# Mutating a minibinder against ribosomal protein uL18

The binder covered a surface of large ribosomal subunit protein uL18 built from strands bearing exposed aromatic and aliphatic side chains, bordered by polar, charged loops and helical residues.

Target sequence: MKIASRKSRRNLRHKRVRKQVNGSSSRPRLSVFKSSRHIYAQIIDDDNMTTLVSASSLTPKVKEMLAEDSSGKIGIANAVGKHLGELALAKGVKEVSFDRGGYTFHGRVKSLAEGAREAGLVF

Starting binder, 65 residues with three helices: DPEEELDAFEDEMEEFEKNNPGTYDEFGNYWSKKGSPPADDLAAFVIGLKKTFEEFKEEFKKKQQ

Modelled complex:
């Protein structure tokens, strides 16, 4: 019989924090997850339970969107946000609810949000 | 711990790239088009991301034939 590890308890905390943000078809949820190496973002219609757009630092197009000397994980996060916003607007999505998950709003998460706003998303 | 699981998954993608050059970028494009199912927390996100990668690898193997 195993007792939950400290890492399992962190997972449980993430589940509780998430429940306060809910998207809709008219104002979808912008959802963010990150690792030490990458940042992932999706725009989700919770009414239809579908993902409308996706962007991440895995995508080669994001690397091409970096300004010449805009570097590091902060610059990449901004480019991910910009790309996500461009894709969303192309599908007619302008207003979103930002879901920071269990992360604080700073660093790469904040930079992604700034990029999305630069592209024209409202939140 | 889903944070460690995501790191391990990213290690798996890098290992696949070593054996199949160019597939890291190909998966990045694949995920951007396909996406993952909506996820409410990191654990669910990692499960969906892994599933999408397995689908990608199956399609990649078919191209190799």
């Amino acid at each position: 019989m195993k007792i939950a590890s400290r890492k399992s308890r962190r997972n449980l905390r993430h589940k509780r924090v998430r429940k306060q943000v809910n998207g809709s078809s008219s104002r979808p949820r912008l959802s963010v997850f990150k690792s030490s190496r990458h940042i992932y973002a999706q725009i989700i219609d919770d009414d239809n339970m579908t993902t409308l757009v996706s962007a991440s630092s895995l995508t080669p197009k994001v690397k091409e969107m970096l300004a010449e000397d805009s570097s590091g994980k902060i610059g990449i996060a901004n480019a991910v946000g910009k790309h996500l916003g461009e894709l969303a607007l192309a599908k007619g999505v302008k207003e979103v609810s930002f879901d920071r998950g269990g992360y604080t709003f700073h660093g790469r998460v904040k930079s992604l949000a700034e990029g999305a706003r630069e592209a024209g998303l409202v939140f | 711990d889903p944070e460690e699981e995501l790191d391990a998954f990213e290690d798996e993608m890098e290992e696949f790239e070593k054996n199949n050059p160019g597939t890291y970028d190909e998966f990045g494009n694949y995920w951007s088009k396909k996406g993952s199912p909506p996820a409410d927390d990191l654990a669910a996100f990692v499960i969906g991301l892994k599933k999408t990668f397995e689908e990608f690898k199956e399609e990649f193997k078919k191209k190799q034939q």

All structures and binding effects were computed, and would need confirming by experiment.

## Trial 1

The predicted outcome of D to E at position 7 and W to M at position 31 was a greatly destabilized complex. In the starting binder, W31 on helix 2 lay against target Y40, Q42 and S54 through S56, while the backbone of D7 on helix 1 hydrogen-bonded to target R37. The variant could not be placed reliably, so losing the broad indole ring was only a plausible cause. The starting design remained the running best.

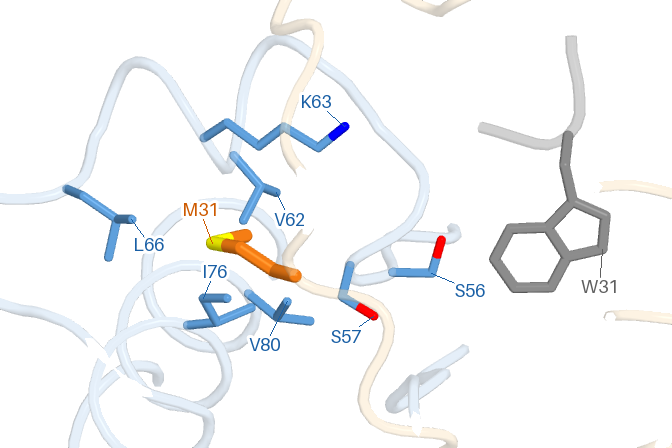
W to M at position 31, overlaid on the earlier pose near target S56, S57 and V62, with the old side chain gray, the new orange and target residues blue. Here and below, any dashes link polar atoms that lie close in one sampled model; the text counts only contacts that most of the models share.

## Trial 2

Owing to Y to L at position 24 and D to N at position 41, the modelled complex strengthened. On helix 2, leucine kept tyrosine's contact with target L58 but gave up target H38, and binder G28 lost its backbone bond to target T59. Loop position 41 only grazed the target with either residue. The contacts did not explain the gain. Both mutations were carried forward.

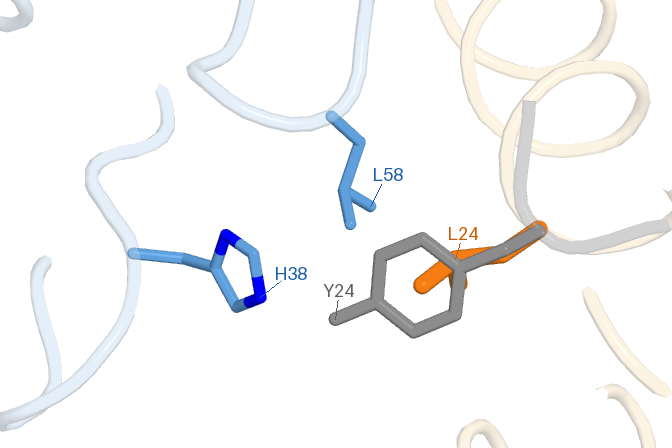
Y to L at position 24, with target H38 and L58.

## Trial 3

The predicted effect of E to Q at position 10 and S to T at position 36, judged against the running best, was a reduction in binding. On helix 1, glutamine preserved hydrogen bonds to target S35 and Y40 but could not form glutamate's salt bridge with target R37. That loss, with binder A39's backbone bond to target R29, may have outweighed threonine's added bond to target Q42.

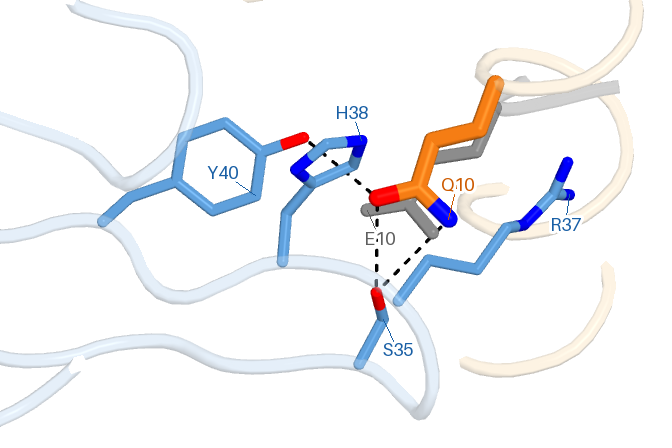
E to Q at position 10, with target S35, R37, H38 and Y40.

## Trial 4

With D to E at position 7 and D to R at position 40, predicted binding improved. Binder loop residue D40 had paired with target R29 but sat near the negative target D46. Arginine reversed this arrangement, pairing with D46 despite the nearby R29, and also reached target Q20 and the V21 backbone. The longer binder E7 added hydrogen bonds to target S36. Either mutation could have helped, and both entered the running best.

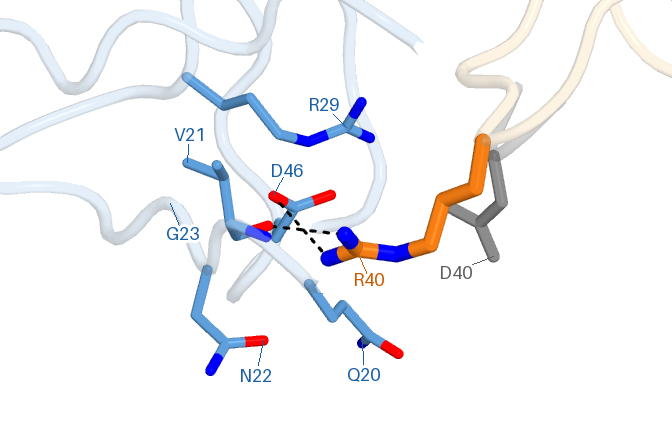
D to R at position 40, with target Q20, V21, R29 and D46.

## Trial 5

The computed outcome of A to I at position 39 and R to M at position 40 was a far less stable complex. Isoleucine gained contact with target F33, but methionine, lacking arginine's charge and hydrogen-bond donors, lost the links to target D46 and V21. The added nonpolar contact seemed a poor exchange for that polar network.

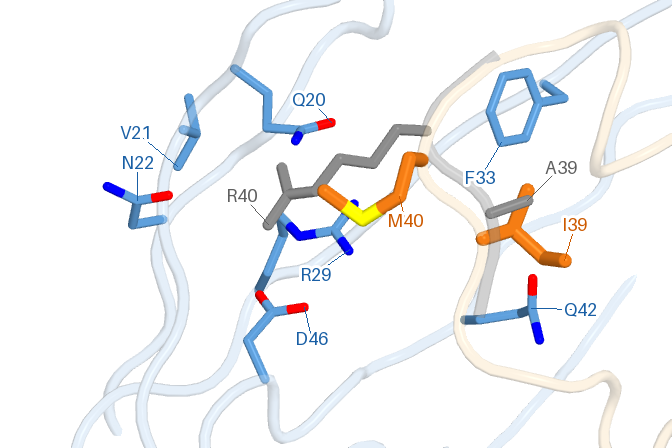
A to I at position 39 and R to M at position 40, with target V21, R29, F33 and D46.

## Trial 6

After G to H at position 28 and W to I at position 31, the modelled complex stayed about as stable as before. Isoleucine touched only target T51 and S54, while histidine took over the target's S54 through S56 stretch and added hydrogen bonds there. A ring one helical turn away may thus have compensated for the missing tryptophan. Neither mutation was kept.

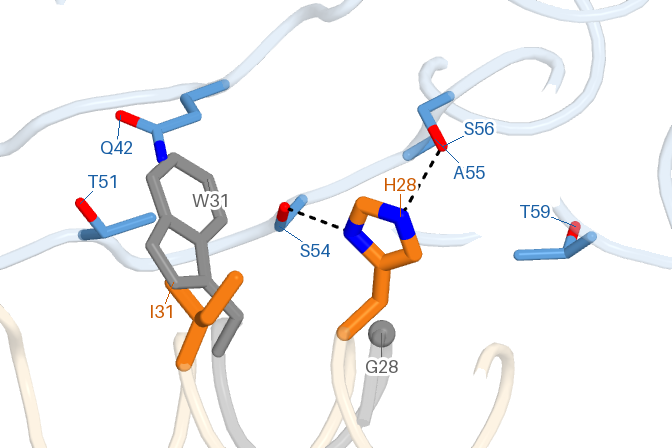
G to H at position 28 and W to I at position 31, with the old binder overlaid on the new pose near target T51, S54, A55 and S56.

## Trial 7

The computed effect of E to S at position 7, D to A at position 25, S to V at position 32 and F to W at position 60 was an improvement in binding. On helix 2, S32 had hardly reached the target, whereas valine nestled against target T59, H83 and L87. Binder S7 traded bonds to target S36 for another to target R37, binder A25 still met target P60, and position 60 made no lasting contact. Burial of valine was a plausible contributor, though not isolated. All four mutations were carried forward.

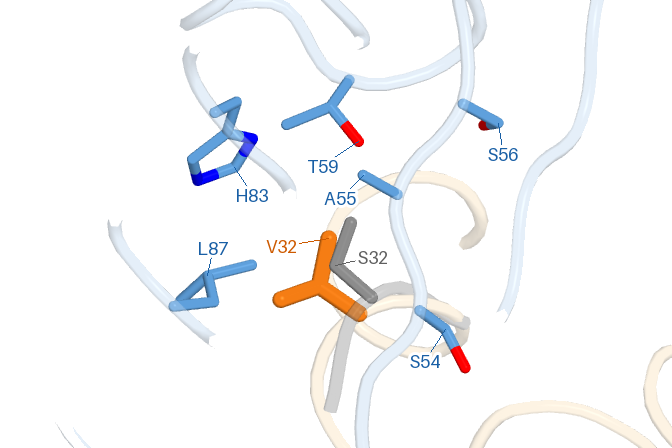
S to V at position 32, with target T59, H83 and L87.

## Trial 8

With L to I at position 6, S to F at position 7, L to H at position 24 and L to V at position 42, predicted binding weakened. Phenylalanine leaned on target R37 without hydrogen bonding, and binder E10 and E14 lost their salt bridges to it, suggesting that the ring disturbed this charged cluster. Histidine only brushed target L58, while the aliphatic replacements kept their partners.

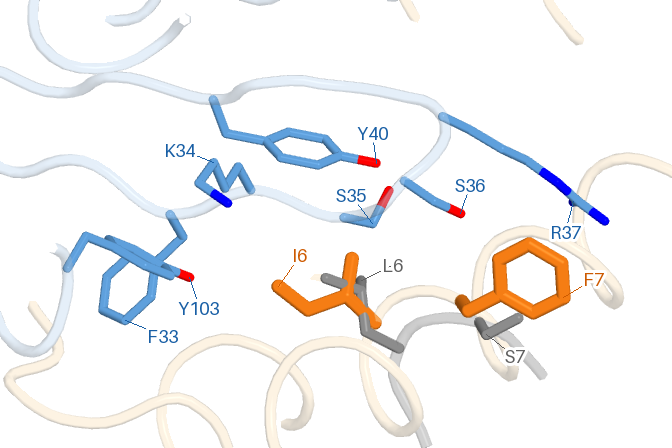
L to I at position 6 and S to F at position 7, with target K34, S35, R37 and Y40.

## Trial 9

The predicted outcome of E to Q at position 10, W to T at position 31, P to Y at position 38 and R to L at position 40 was severe destabilization. The binder lost salt bridges from position 10 to target R37 and from position 40 to target D46, along with tryptophan's broad coverage. Tyrosine gained a hydrogen bond to target D46. With so many sites altered, no single cause could be assigned.

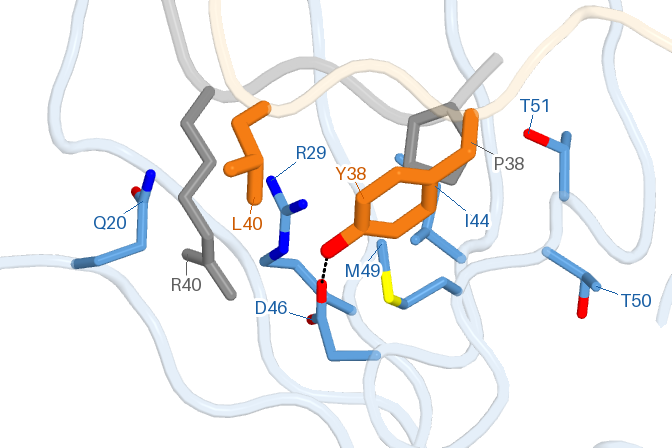
P to Y at position 38 and R to L at position 40, with target R29, I44, D46 and M49.

## Trial 10

Following V to E at position 32 and S to G at position 36, the modelled complex held about as well as before. Glutamate still lay against target H83 and L87 and hydrogen-bonded to target T59 and H83, so a polar residue with enough reach appeared acceptable. Glycine kept the backbone bond to target T51, and its neighbours took over bonding to target Q42. The running best was unchanged.

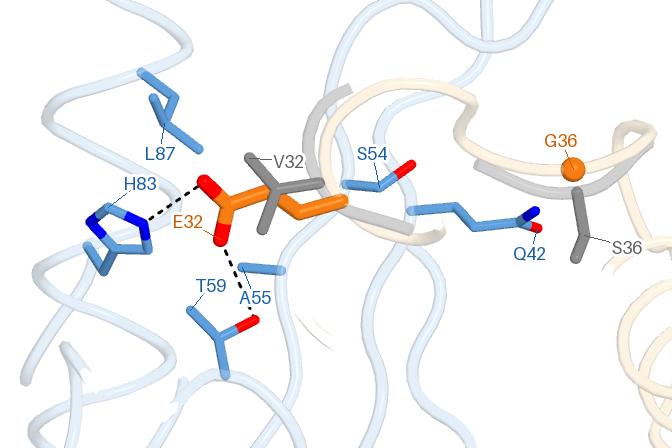
V to E at position 32 and S to G at position 36, with target Q42, T59, H83 and L87.

## Trial 11

The expected effect of A to Y at position 25 and F to P at position 45 was a large reduction in binding. Tyrosine met target P60, just as alanine had. Binder F45 had spanned target F33 and Y40, but proline reached only F33. Lacking a backbone amide hydrogen, proline may also have distorted helix 3.

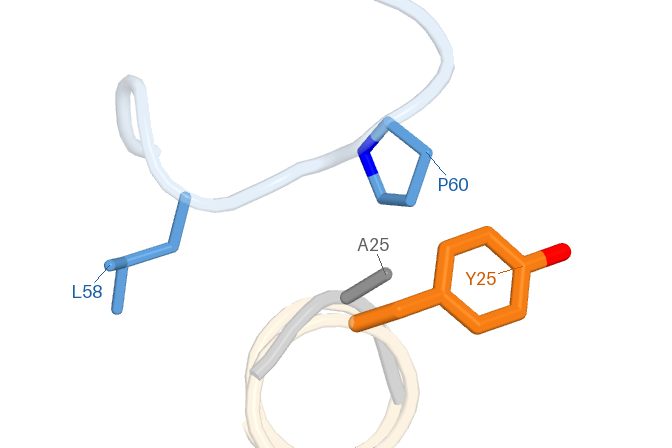
A to Y at position 25, with target L58 and P60.

## Trial 12

With E to Y at position 10, E to V at position 14, A to M at position 25 and N to Y at position 29, predicted binding weakened sharply. Both glutamates' salt bridges to target R37 vanished, as did position 10's hydrogen bonds to target S35 and Y40. New contacts from the tyrosines, around target L58, T59 and P60, apparently could not compensate.

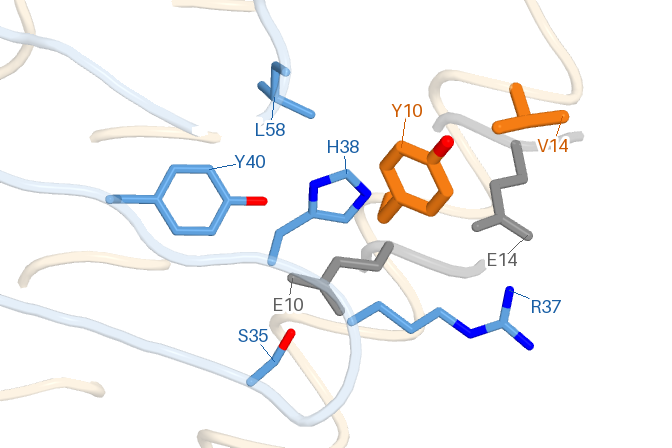
E to Y at position 10 and E to V at position 14, with target S35, R37, Y40 and L58.

## Trial 13

The computed outcome of M to W at position 13 and P to Y at position 38 was a much less stable complex. Tryptophan added contact with target Y40 and tyrosine bonded to target D46, but position 38 left target T50 and binder L24 left target L58. Binder loop bonds to target Q42 and N22 also disappeared. The larger rings may have crowded their neighbours, or the loop may have needed proline's rigidity.

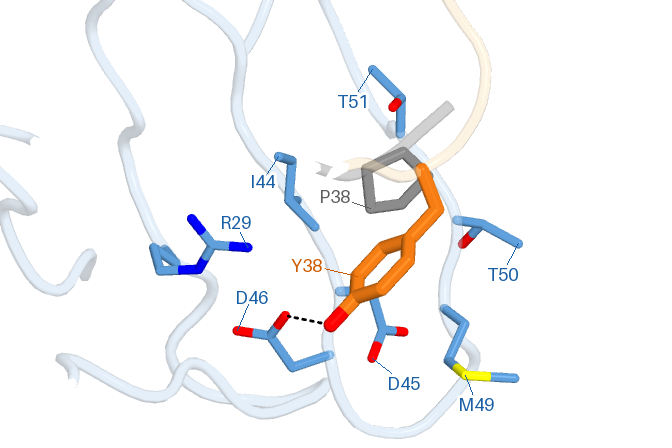
P to Y at position 38, with target I44, D46, M49 and T50.

## Trial 14

Owing to G to N at position 35 and R to F at position 40, the modelled complex weakened. Position 35 stayed at the fringe of the interface. Phenylalanine merely skimmed target R29 and D46, and the loss of arginine's salt bridge and its hydrogen bonds to target V21 and N22 seemed the likelier cause.

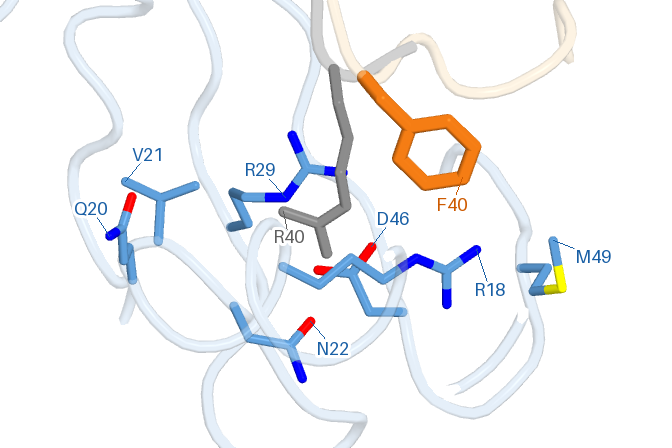
R to F at position 40, with target V21, N22, R29 and D46.

## Trial 15

The predicted effect of E to N at position 10 and S to H at position 36 was a steep reduction in binding. The shorter, neutral asparagine still bonded to target S35 and Y40 but no longer engaged target R37 or H38. Histidine exchanged a backbone bond to target Q42 for contacts with target T51 and S54. The result again suggested a need for charge at position 10, though histidine could have contributed.

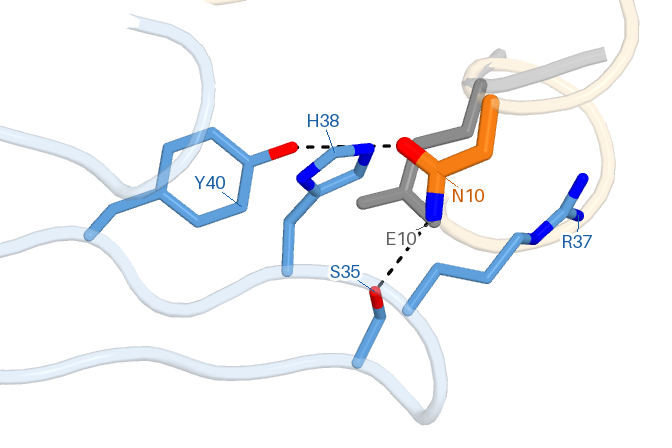
E to N at position 10, with target S35, R37, H38 and Y40.

## Trial 16

With A to S at position 25 and A to E at position 39, computed binding weakened. Serine still touched target P60, and glutamate added a hydrogen bond to target S31 and contact with target F33. These contacts did not explain the decline, although stripping water from polar groups beside nonpolar residues may have been costly.

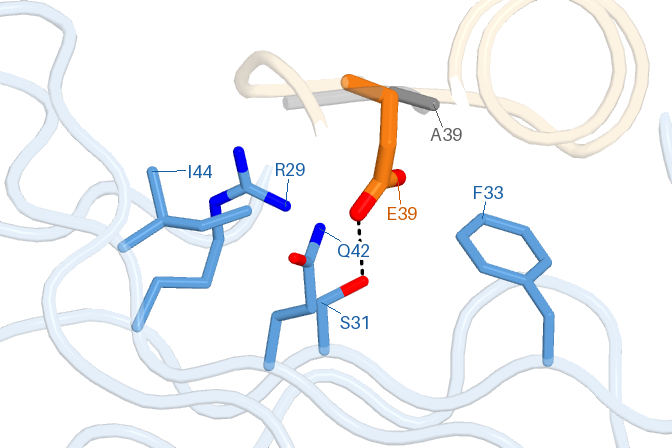
A to E at position 39, with target R29, S31 and F33.

## Trial 17

The predicted outcome of Y to F at position 30 and R to K at position 40 was essentially unchanged stability. Position 30 made no lasting target contact either way. Lysine kept the hydrogen bond to target N22 but lost the links to target V21 and D46, suggesting that a long, positive donor mattered more than that particular salt bridge. Neither mutation was kept.

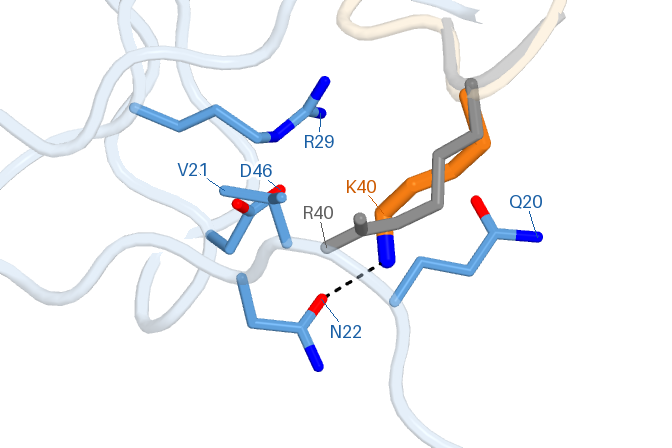
R to K at position 40, with target V21, N22, R29 and D46.

## The overall best design

The best design came from trial 7: DPEEELSAFEDEMEEFEKNNPGTLAEFGNYWVKKGSPPARNLAAFVIGLKKTFEEFKEEWKKKQQ

It differed from the start at S7, L24, A25, V32, R40, N41 and W60, and was predicted to bind far better, with a confidently modelled interface.

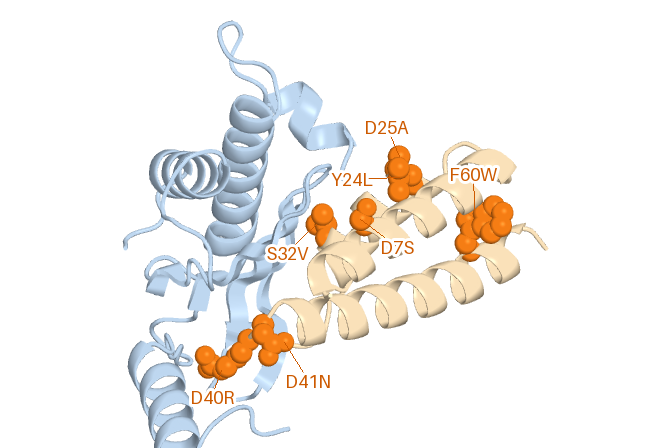
The final complex, with the target pale blue, the binder pale orange and side chains that differ from the start as orange spheres.

## What this target wants

On binder helix 1, the predictions favored acidic E10, D11 and E14 around target R37, with a polar residue at position 7. Every variant replacing E10 fared worse, although each carried other mutations.

On helix 2, they favored leucine at position 24 against target L58, and valine or glutamate at position 32 against target H83 and L87. Target S54 through S56 was covered about equally well by binder W31 or by H28 paired with I31.

In the following loop, they favored P38, a small A39, and arginine or lysine at position 40 near target N22 and D46. On helix 3, nonpolar L42, F45 and L49 covered target F33 and Y40.

The predictions argued against neutralizing binder position 10, nonpolar residues at 40, bulky rings at 7 or 38, and proline within helix 3. Added contacts seldom helped when established ones were lost.